# Fitting a helical minibinder to a UPF0149 family protein

This site posed a problem of mixed chemistry: oily side chains, which favor burial, lay among acidic ones, which favor water or a polar partner. A binder had to cover the first kind without stranding the second. The target was a UPF0149 family protein from a Gammaproteobacteria bacterium, possibly a single domain of it. All structures and binding effects here were computed, and none was tested experimentally.

Target sequence: MSENDLSSLALLASLSLHESELHGLVSGMIVRTPNGDEEAIARLVDRMRPGLCDRHALEQFSKVVFDDLIDPDCAYRLLLPTDEEELSSRVTGLRLWLLGFLEAVRPLAERKLSGPQADFFHEFHADLEQVADMEDVDDSDEDDLEEIEEALSSILEFLRIGVLNMFEIVKDEDI

Starting binder, 63 residues: MLVRRLRGFIIFLELVRERGVEDEEEAVRVAEEVGREEGDERIRRFLLAAARYLMRERRRERR

The predicted pose of the binder on its target:
């Protein structure tokens, strides 16, 4: 697995925030403000995590995430520890990504969207909360590792598709 | 509801792979088939989105 440009930008943006938390937070802020530019997104992230990010690097990070989300060939991926890392690190990264994403989109969830695809949004948001509430994988049982890794891979793809569709739904709301 | 939606998603992915599905129209039919078997509109709704995004991604890879 090669290093990710997003991972390098995340390190420049913050020495304090885990890259997965930052990516989840930025992803959620973009979904929440689909017409905002990277400066607006960075301002919102800065408000949620005061003093923890370099503003210029955060703007650059946010632009790359936004470009991935609008990519017609679906380049967007959750920024998590790679499959070369330990499972516990990947699960921790996922939980931190969810922490950031859920915090960012909470105002939308509280607003109770209406429109043609509002049902998808609320259903997926509930799914995100359920993933965030799942108990940690606490075990080094080597016999189950392949099954757990396949399940994790499926969950990550499920989340990726849900975020992409959630973003499109919010963009299609005119107001 | 997550467990059922995730199970439906996994079944959808397996069928797409087994049948060699490469276009969106066929993927939509698989999504509808799985949604009917599960008897749940929420699962169907998610799988229709999945059909769209996964087939977009496959078009990119073929280029």
């Amino acid at each position: 697995m090669s290093e990710n440009d997003l991972s390098s930008l995340a390190l420049l943006a913050s020495l304090s925030l885990h890259e997965s938390e930052l990516h989840g937070l930025v992803s959620g802020m973009i979904v929440r403000t689909p017409n905002g530019d990277e400066e607006a997104i960075a301002r919102l992230v800065d408000r949620m995590r005061p003093g923890l990010c370099d503003r210029h690097a955060l703007e650059q990070f946010s632009k790359v995430v936004f470009d991935d989300l609008i990519d017609p060939d679906c380049a967007y991926r959750l920024l998590l520890p790679t499959d070369e890392e330990e499972l516990s690190s990947r699960v921790t990264g996922l939980r931190l990504w969810l922490l950031g994403f859920l915090e960012a989109v909470r105002p939308l969830a509280e607003r109770k969207l209406s429109g043609p695809q509002a049902d998808f949004f609320h259903e997926f948001h509930a799914d995100l909360e359920q993933v965030a509430d799942m108990e940690d994988v606490d075990d080094s049982d080597e016999d189950d590792l392949e099954e757990i890794e396949e399940a994790l891979s499926s969950i990550l793809e499920f989340l990726r598709i849900g975020v992409l569709n959630m973003f499109e739904i919010v963009k299609d709301e005119d107001i | 509801m997550l467990v059922r939606r995730l199970r439906g998603f996994i079944i959808f992915l397996e069928l797409v792979r087994e049948r060699g599905v490469e276009d969106e129209e066929e993927a939509v039919r698989v999504a509808e088939e799985v949604g009917r078997e599960e008897g749940d509109e929420r699962i169907r709704r998610f799988l229709l989105a999945a059909a769209r995004y996964l087939m977009r991604e496959r078009r990119r890879e073929r280029r």

Below, residues numbered up to 63 belong to the binder, and all higher numbers to the target. The binder began with helices 1 and 3 against the target's F120, F158 and I161 and the polar residues around them. A script chose the changes, applying each trial to the running best.

## Trial 1: R60A

Within the binder, the R60A change increased predicted affinity for the target. Late in helix 3, R60 had rested against the target's D73 but also lay near the positive R77. Alanine kept the D73 contact without the charge, probably relieving repulsion. This design became the running best.

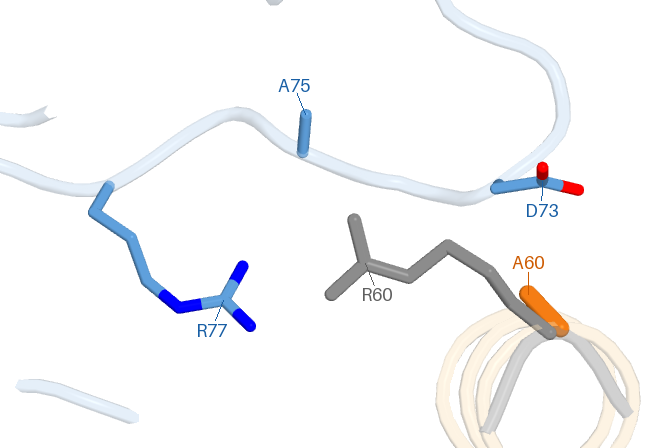
R60A beside the target's D73, A75 and R77, with the old side chain gray, the new one orange and target residues blue. Throughout, dashed lines are the polar contacts of just the one model drawn; only those that persist from model to model count as bonds in the text.

## Trial 2: L6I/L54Y/R56E

With L6I/L54Y/R56E, binding dropped, per the model. In helix 1, I6 still reached F158 but lost I155. In helix 3, Y54 gave up leucine's contact with I161, E56 stayed against C74, and the unchanged R52 lost its hydrogen bond to N165. Thinner hydrophobic coverage may explain the drop, and the set was discarded.

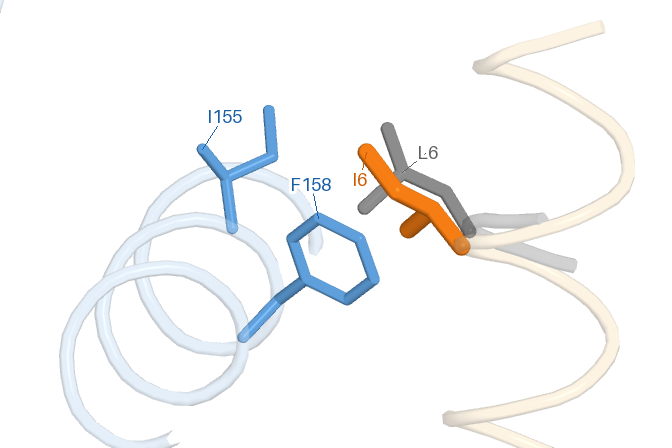
L6I with the target's I155 and F158.

## Trial 3: M1S/L13R/R45L

The M1S/L13R/R45L binder was predicted to bind more strongly than the running best. L13, in helix 1, had made no lasting contact, whereas R13 hydrogen-bonded to S154 and paired with E157. L45, in helix 3, surrendered arginine's salt bridge to E123, but R42 formed one. S1, like methionine, only grazed Q130. The new polar contacts were a plausible source of the gain, though no change was isolated. All three were carried forward.

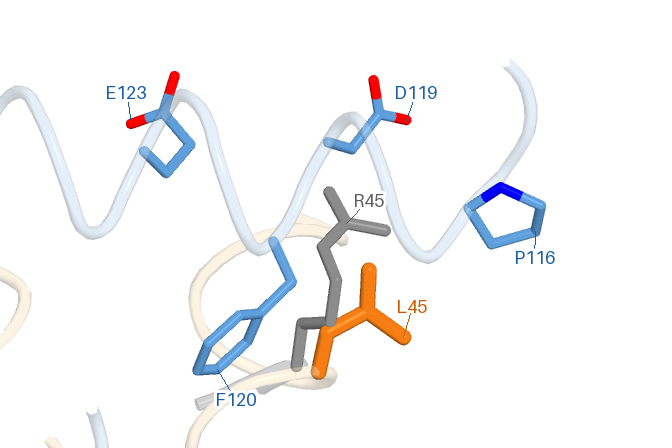
R45L with the target's P116, D119, F120 and E123.

## Trial 4: R5L/A50K/E57R

After R5L/A50K/E57R, the modelled interface was plausibly far less stable, and the binder could not be placed reliably. Previously, R5 had paired with D127, A50 had sat against I161, and E57 had bridged to R77 and R160. Lost salt bridges, a lysine crowding a hydrophobic spot and an arginine facing positive charges could all have contributed. None was kept.

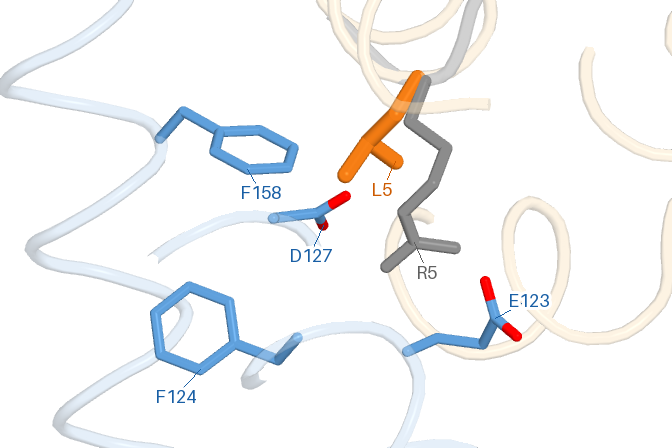
R5L, overlaid on the earlier design's pose, with the target's E123, F124, D127 and F158.

## Trial 5: R56A

R56A was a predicted loss for binding. In helix 3, R56 had lain against C74, while alanine only brushed C74 and P72. Arginine offers a long aliphatic stem as well as a charge, and that reach seemed useful here. R56 stayed.

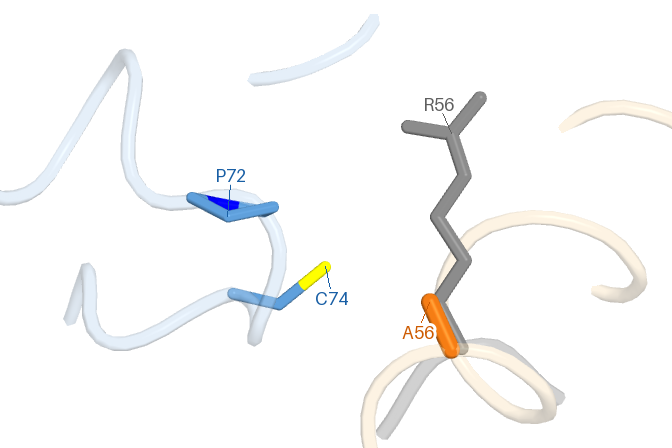
R56A with the target's P72 and C74.

## Trial 6: F46L/A50G/E57K

Under F46L/A50G/E57K, predicted binding was far worse, and no trustworthy arrangement emerged. In helix 3, F46 had spanned F120, F158, I161 and G162. Leucine offered less surface, glycine removed the methyl group facing I161 and tends to loosen helices, and lysine reversed the charge facing R77 and R160. Their effects could not be separated, and all were dropped.

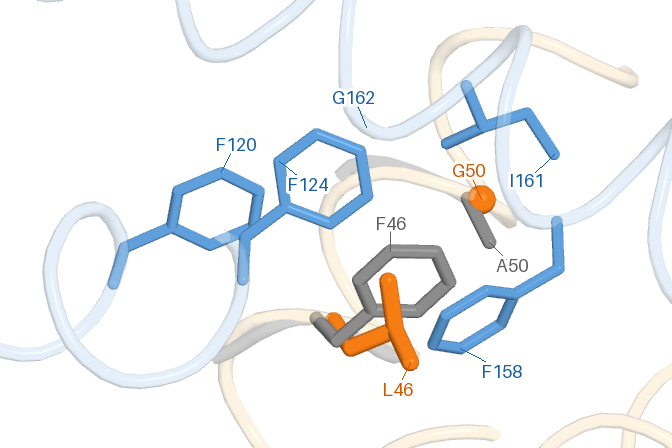
F46L/A50G, overlaid on the earlier design's pose, with the target's F120, F158, I161 and G162.

## Trial 7: R42T/L54E/E57A

The R42T/L54E/E57A changes, all in helix 3, decreased predicted affinity. T42 touched E123 without a salt bridge, E54 lost I161, and A57 gave up both R77 and R160. R13 also parted from E157. Added contacts from L2 and R5 apparently did not compensate, so the running best stood.

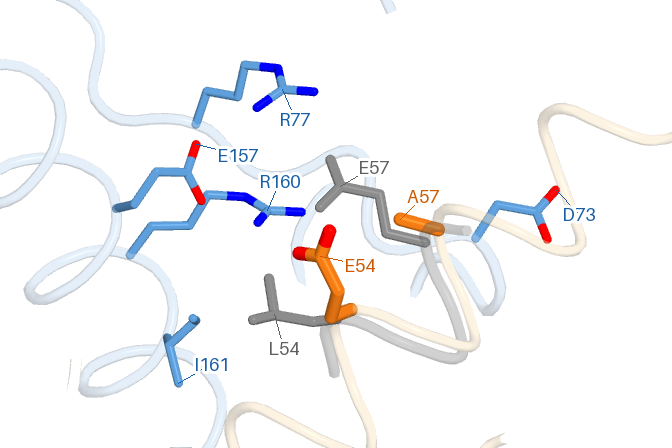
L54E/E57A with the target's D73, R77, E157, R160 and I161.

## Trial 8: R42V/F46L/A60R

With R42V/F46L/A60R, modelled binding fell. V42 traded the E123 salt bridge for contact across D119, F120 and E123, and L46 no longer reached G162. R60 hydrogen-bonded to the D73 backbone but again approached R77, restoring the suspected repulsion of trial 1. R13 also lost S154 and E157. The set was rejected.

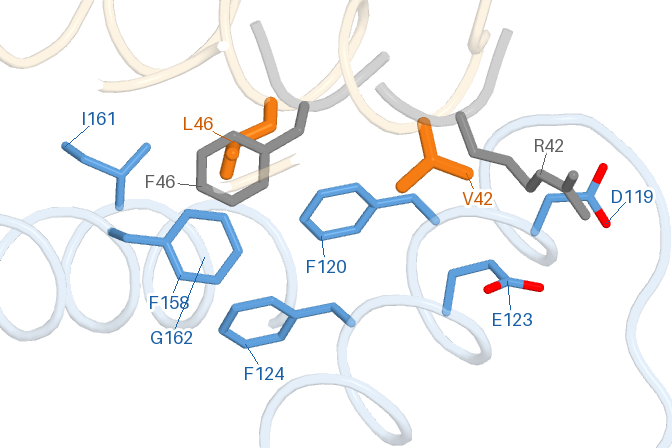
R42V/F46L with the target's D119, F120, E123, F158, I161 and G162.

## Trial 9: F9L/F46L/L54E

The F9L/F46L/L54E binder was predicted to bind far more weakly than the running best, with no dependable placement. F9, in helix 1, had covered E157, F158 and I161, and both F46 and L54 had also touched I161. F46L and L54E had each appeared in a design that still docked, so F9L or the accumulated loss around I161 may have been decisive. None was retained.

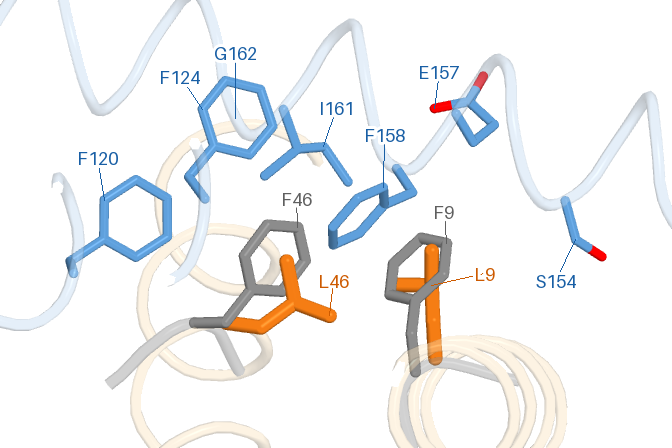
F9L/F46L with the target's F120, E157, F158, I161 and G162.

## Trial 10: L45M/A49S/R63L

After L45M/A49S/R63L, the computed interface was plausibly much less stable. M45 kept only a glancing contact with P116, and terminal L63 lost arginine's salt bridge to D73. In helix 3, S49 added a hydrogen bond to N165, but such a bond need not repay the cost of removing water from both partners. The contacts did not fully explain so large a drop, and the set was discarded.

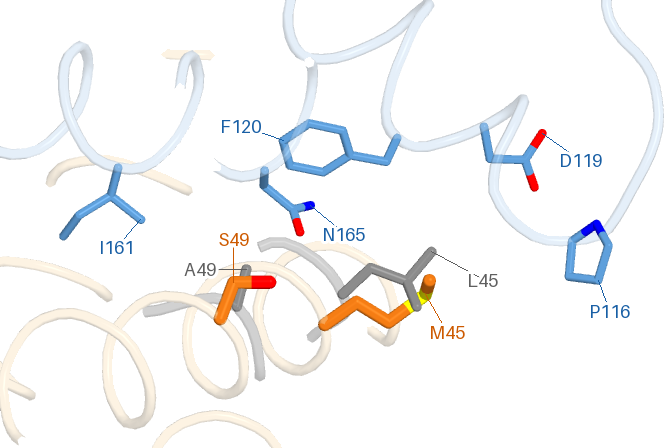
L45M/A49S with the target's P116, D119, F120, I161 and N165.

## Trial 11: F46M

F46M was a loss for binding in the model. Methionine kept all of phenylalanine's partners and added F124, although L6 and R13 lost van der Waals contact with S154. A rigid ring may fit among the target's aromatics better than a flexible chain does, even one with more neighbors. F46 stayed.

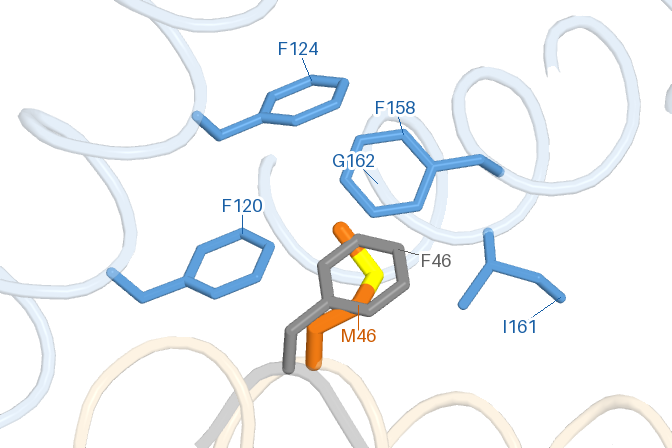
F46M with the target's F120, F124, F158, I161 and G162.

## Trial 12: R42V

Under R42V, predicted binding was essentially unaffected. Valine again lay across D119, F120 and E123. R5 took over the salt bridge to E123, and L2 gained contact with F158 and a backbone hydrogen bond to D127. These gains plausibly balanced the loss, and the running best was unchanged.

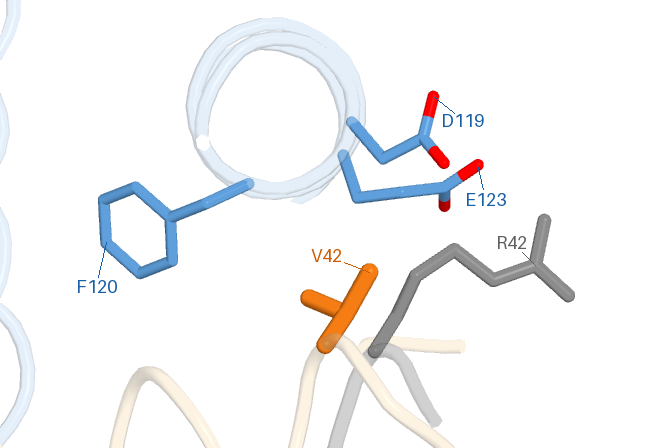
R42V with the target's D119, F120 and E123.

## Trial 13: R52P

The R52P change sharply decreased predicted affinity. R52 had by now only skimmed N165, so proline's lack of target contact hardly explained the result. Proline cannot donate a backbone hydrogen bond, and here it probably distorted helix 3, which carried much of the interface. It was rejected.

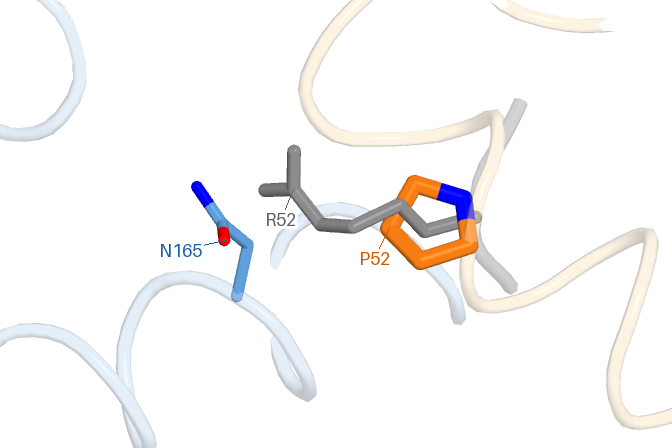
R52P with the target's N165.

## Trial 14: S1R/R13E/R36E

With S1R/R13E/R36E, binding dropped steeply, per the model. Position 1 still only grazed Q130, and position 36, in helix 2, stayed clear of the target. E13 lost the S154 hydrogen bond and replaced attraction to E157 with like charges side by side. That made it the likeliest cause, though it was not isolated. None was kept.

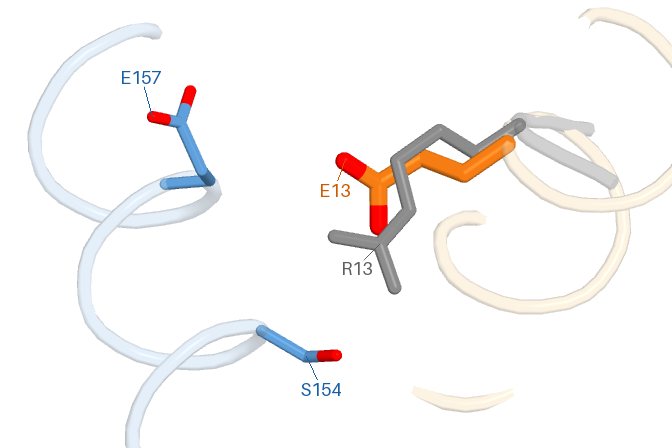
R13E with the target's S154 and E157.

## Trial 15: L2M

The L2M binder was expected to bind more weakly than the running best. At the start of helix 1, methionine preserved leucine's contacts with D127, Q130 and V131 and added F158, while R5 gained a salt bridge to E123. The contacts did not explain the decline, though methionine's flexibility may have carried a cost. L2 stayed.

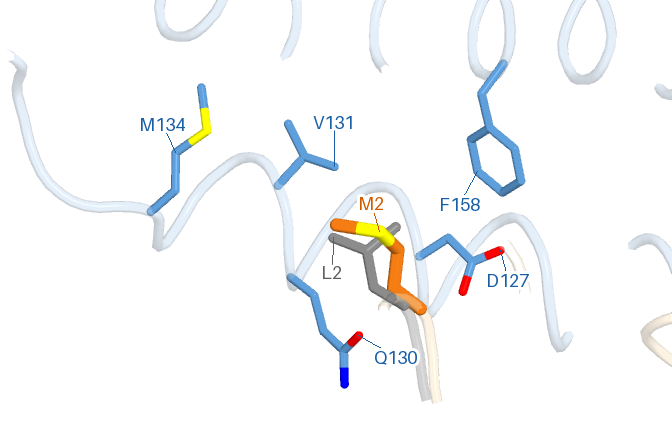
L2M with the target's D127, Q130, V131, M134 and F158.

## Trial 16: R5H/R42V/R52K

After R5H/R42V/R52K, the modelled interface was plausibly more stable. H5, in helix 1, replaced the D127 salt bridge with hydrogen bonds to both E123 and D127, while staying against F158. V42 covered D119, F120 and E123, and K52 lightly touched E168. The gain came despite D40 nearing E123 and R56 leaving C74. Since R42V alone had been neutral, histidine's fit was an appealing explanation, but K52 or the combination could also have mattered. All three entered the running best.

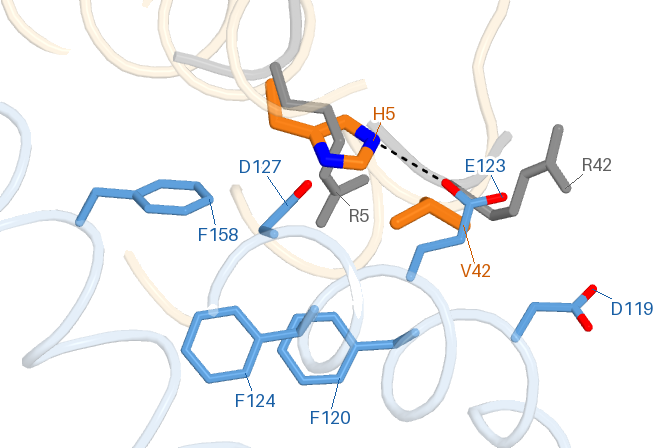
R5H/R42V with the target's D119, F120, E123, D127 and F158.

## Trial 17: A49V

A49V was a large predicted loss for binding. Valine still touched N165, but Y53 lost both N165 and its hydrogen bond to the L164 backbone, and L45 left Q117. A branched side chain probably wedged helix 3 away from the target. Serine had also appeared here in a much poorer design, consistent with a preference for alanine, which stayed.

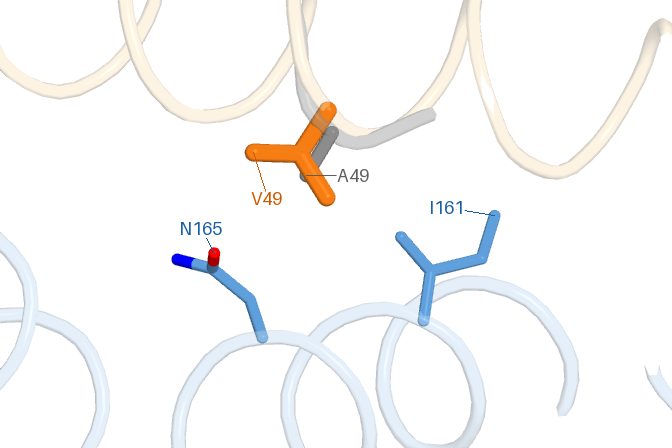
A49V with the target's I161 and N165.

## Trial 18: R13S/F46Y/Y53K

Under R13S/F46Y/Y53K, computed binding was worse. S13 lost both S154 and E157. Y46 kept the ring's contacts and hydrogen-bonded to the F158 backbone. K53 gained I161 and a salt bridge to E168, but gave up N165 and the hydrogen bond to L164. The new bonds apparently did not cover the losses, and the set was dropped.

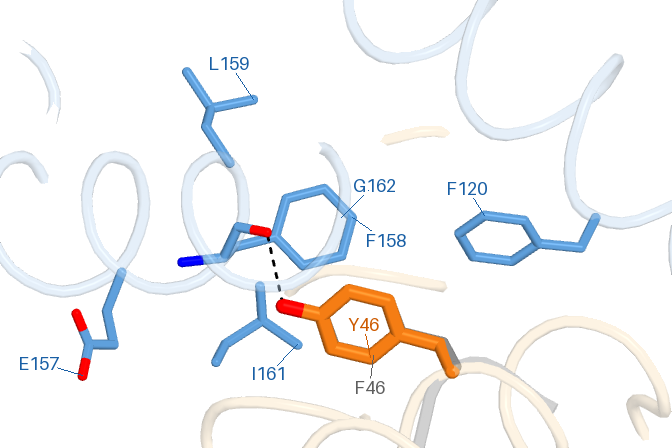
F46Y with the target's F120, F158, I161 and G162.

## Trial 19: L2Q/H5Y/K52Q

The L2Q/H5Y/K52Q changes greatly decreased predicted affinity. Q2 touched only Q130, losing V131 and leucine's backbone hydrogen bonds. Y5 reached F120 and made a backbone hydrogen bond to D127, but no longer hydrogen-bonded to E123. Q52 made no lasting contact. New contacts from V3 and R4 suggested that helix 1 had shifted. None of the changes was kept.

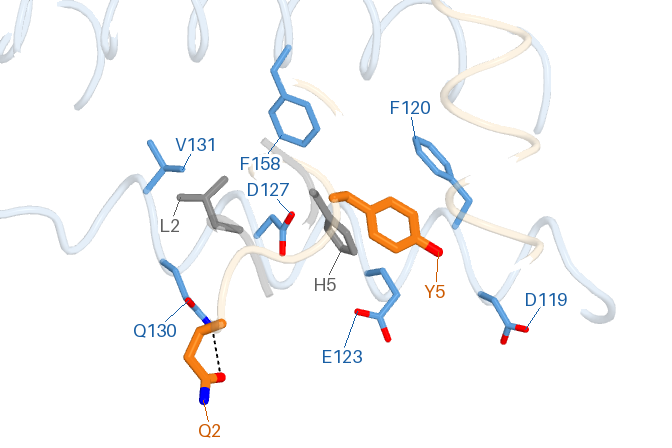
L2Q/H5Y with the target's F120, E123, D127, Q130, V131 and F158.

## What this target wants from a binder

The best design came from trial 16 and carried M1S/R5H/L13R/R42V/R45L/R52K/R60A. It had a confidently modelled interface and was predicted to bind far better than the start.

Final binder: SLVRHLRGFIIFRELVRERGVEDEEEAVRVAEEVGREEGDEVIRLFLLAAAKYLMRERRAERR

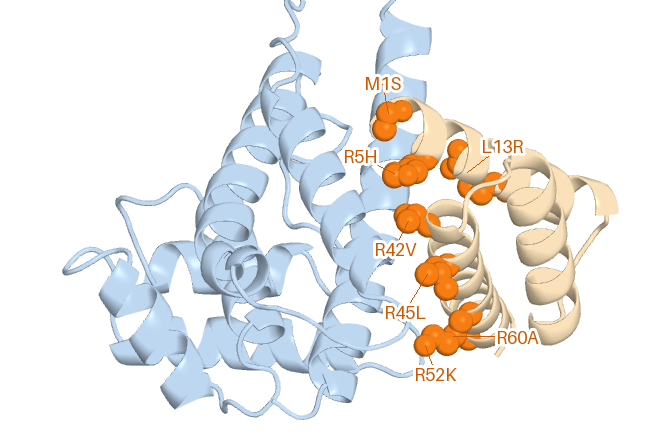
The final complex, with the target pale blue, the binder pale orange and side chains that differ from the start as orange spheres.

The predictions favored a well-fitted hydrophobic center over the target's F120, F158 and I161, supplied by the binder's L6, F9, F46, A50 and L54, with L2 extending it to V131. Single changes supported phenylalanine over methionine at 46, leucine over methionine at 2, and alanine over valine at 49. Evidence for the other central positions came only from combined changes.

Around that center, the favored designs matched the target's polar groups: H5 with E123 and D127, R13 with S154 and E157, Y53 with the L164 backbone, E57 with R77 and R160, and R63 with D73. These preferences also rested on combined changes. Position 42 accepted arginine or valine, while 56 preferred arginine to alanine and 60 preferred the reverse.

The predictions argued against proline within helix 3, extra bulk at 49, thinner coverage of I161, and like charges facing E157 or R77. They also warned against taking extra contacts as proof of a better fit, since both single methionine changes gained a neighbor and still lowered predicted affinity.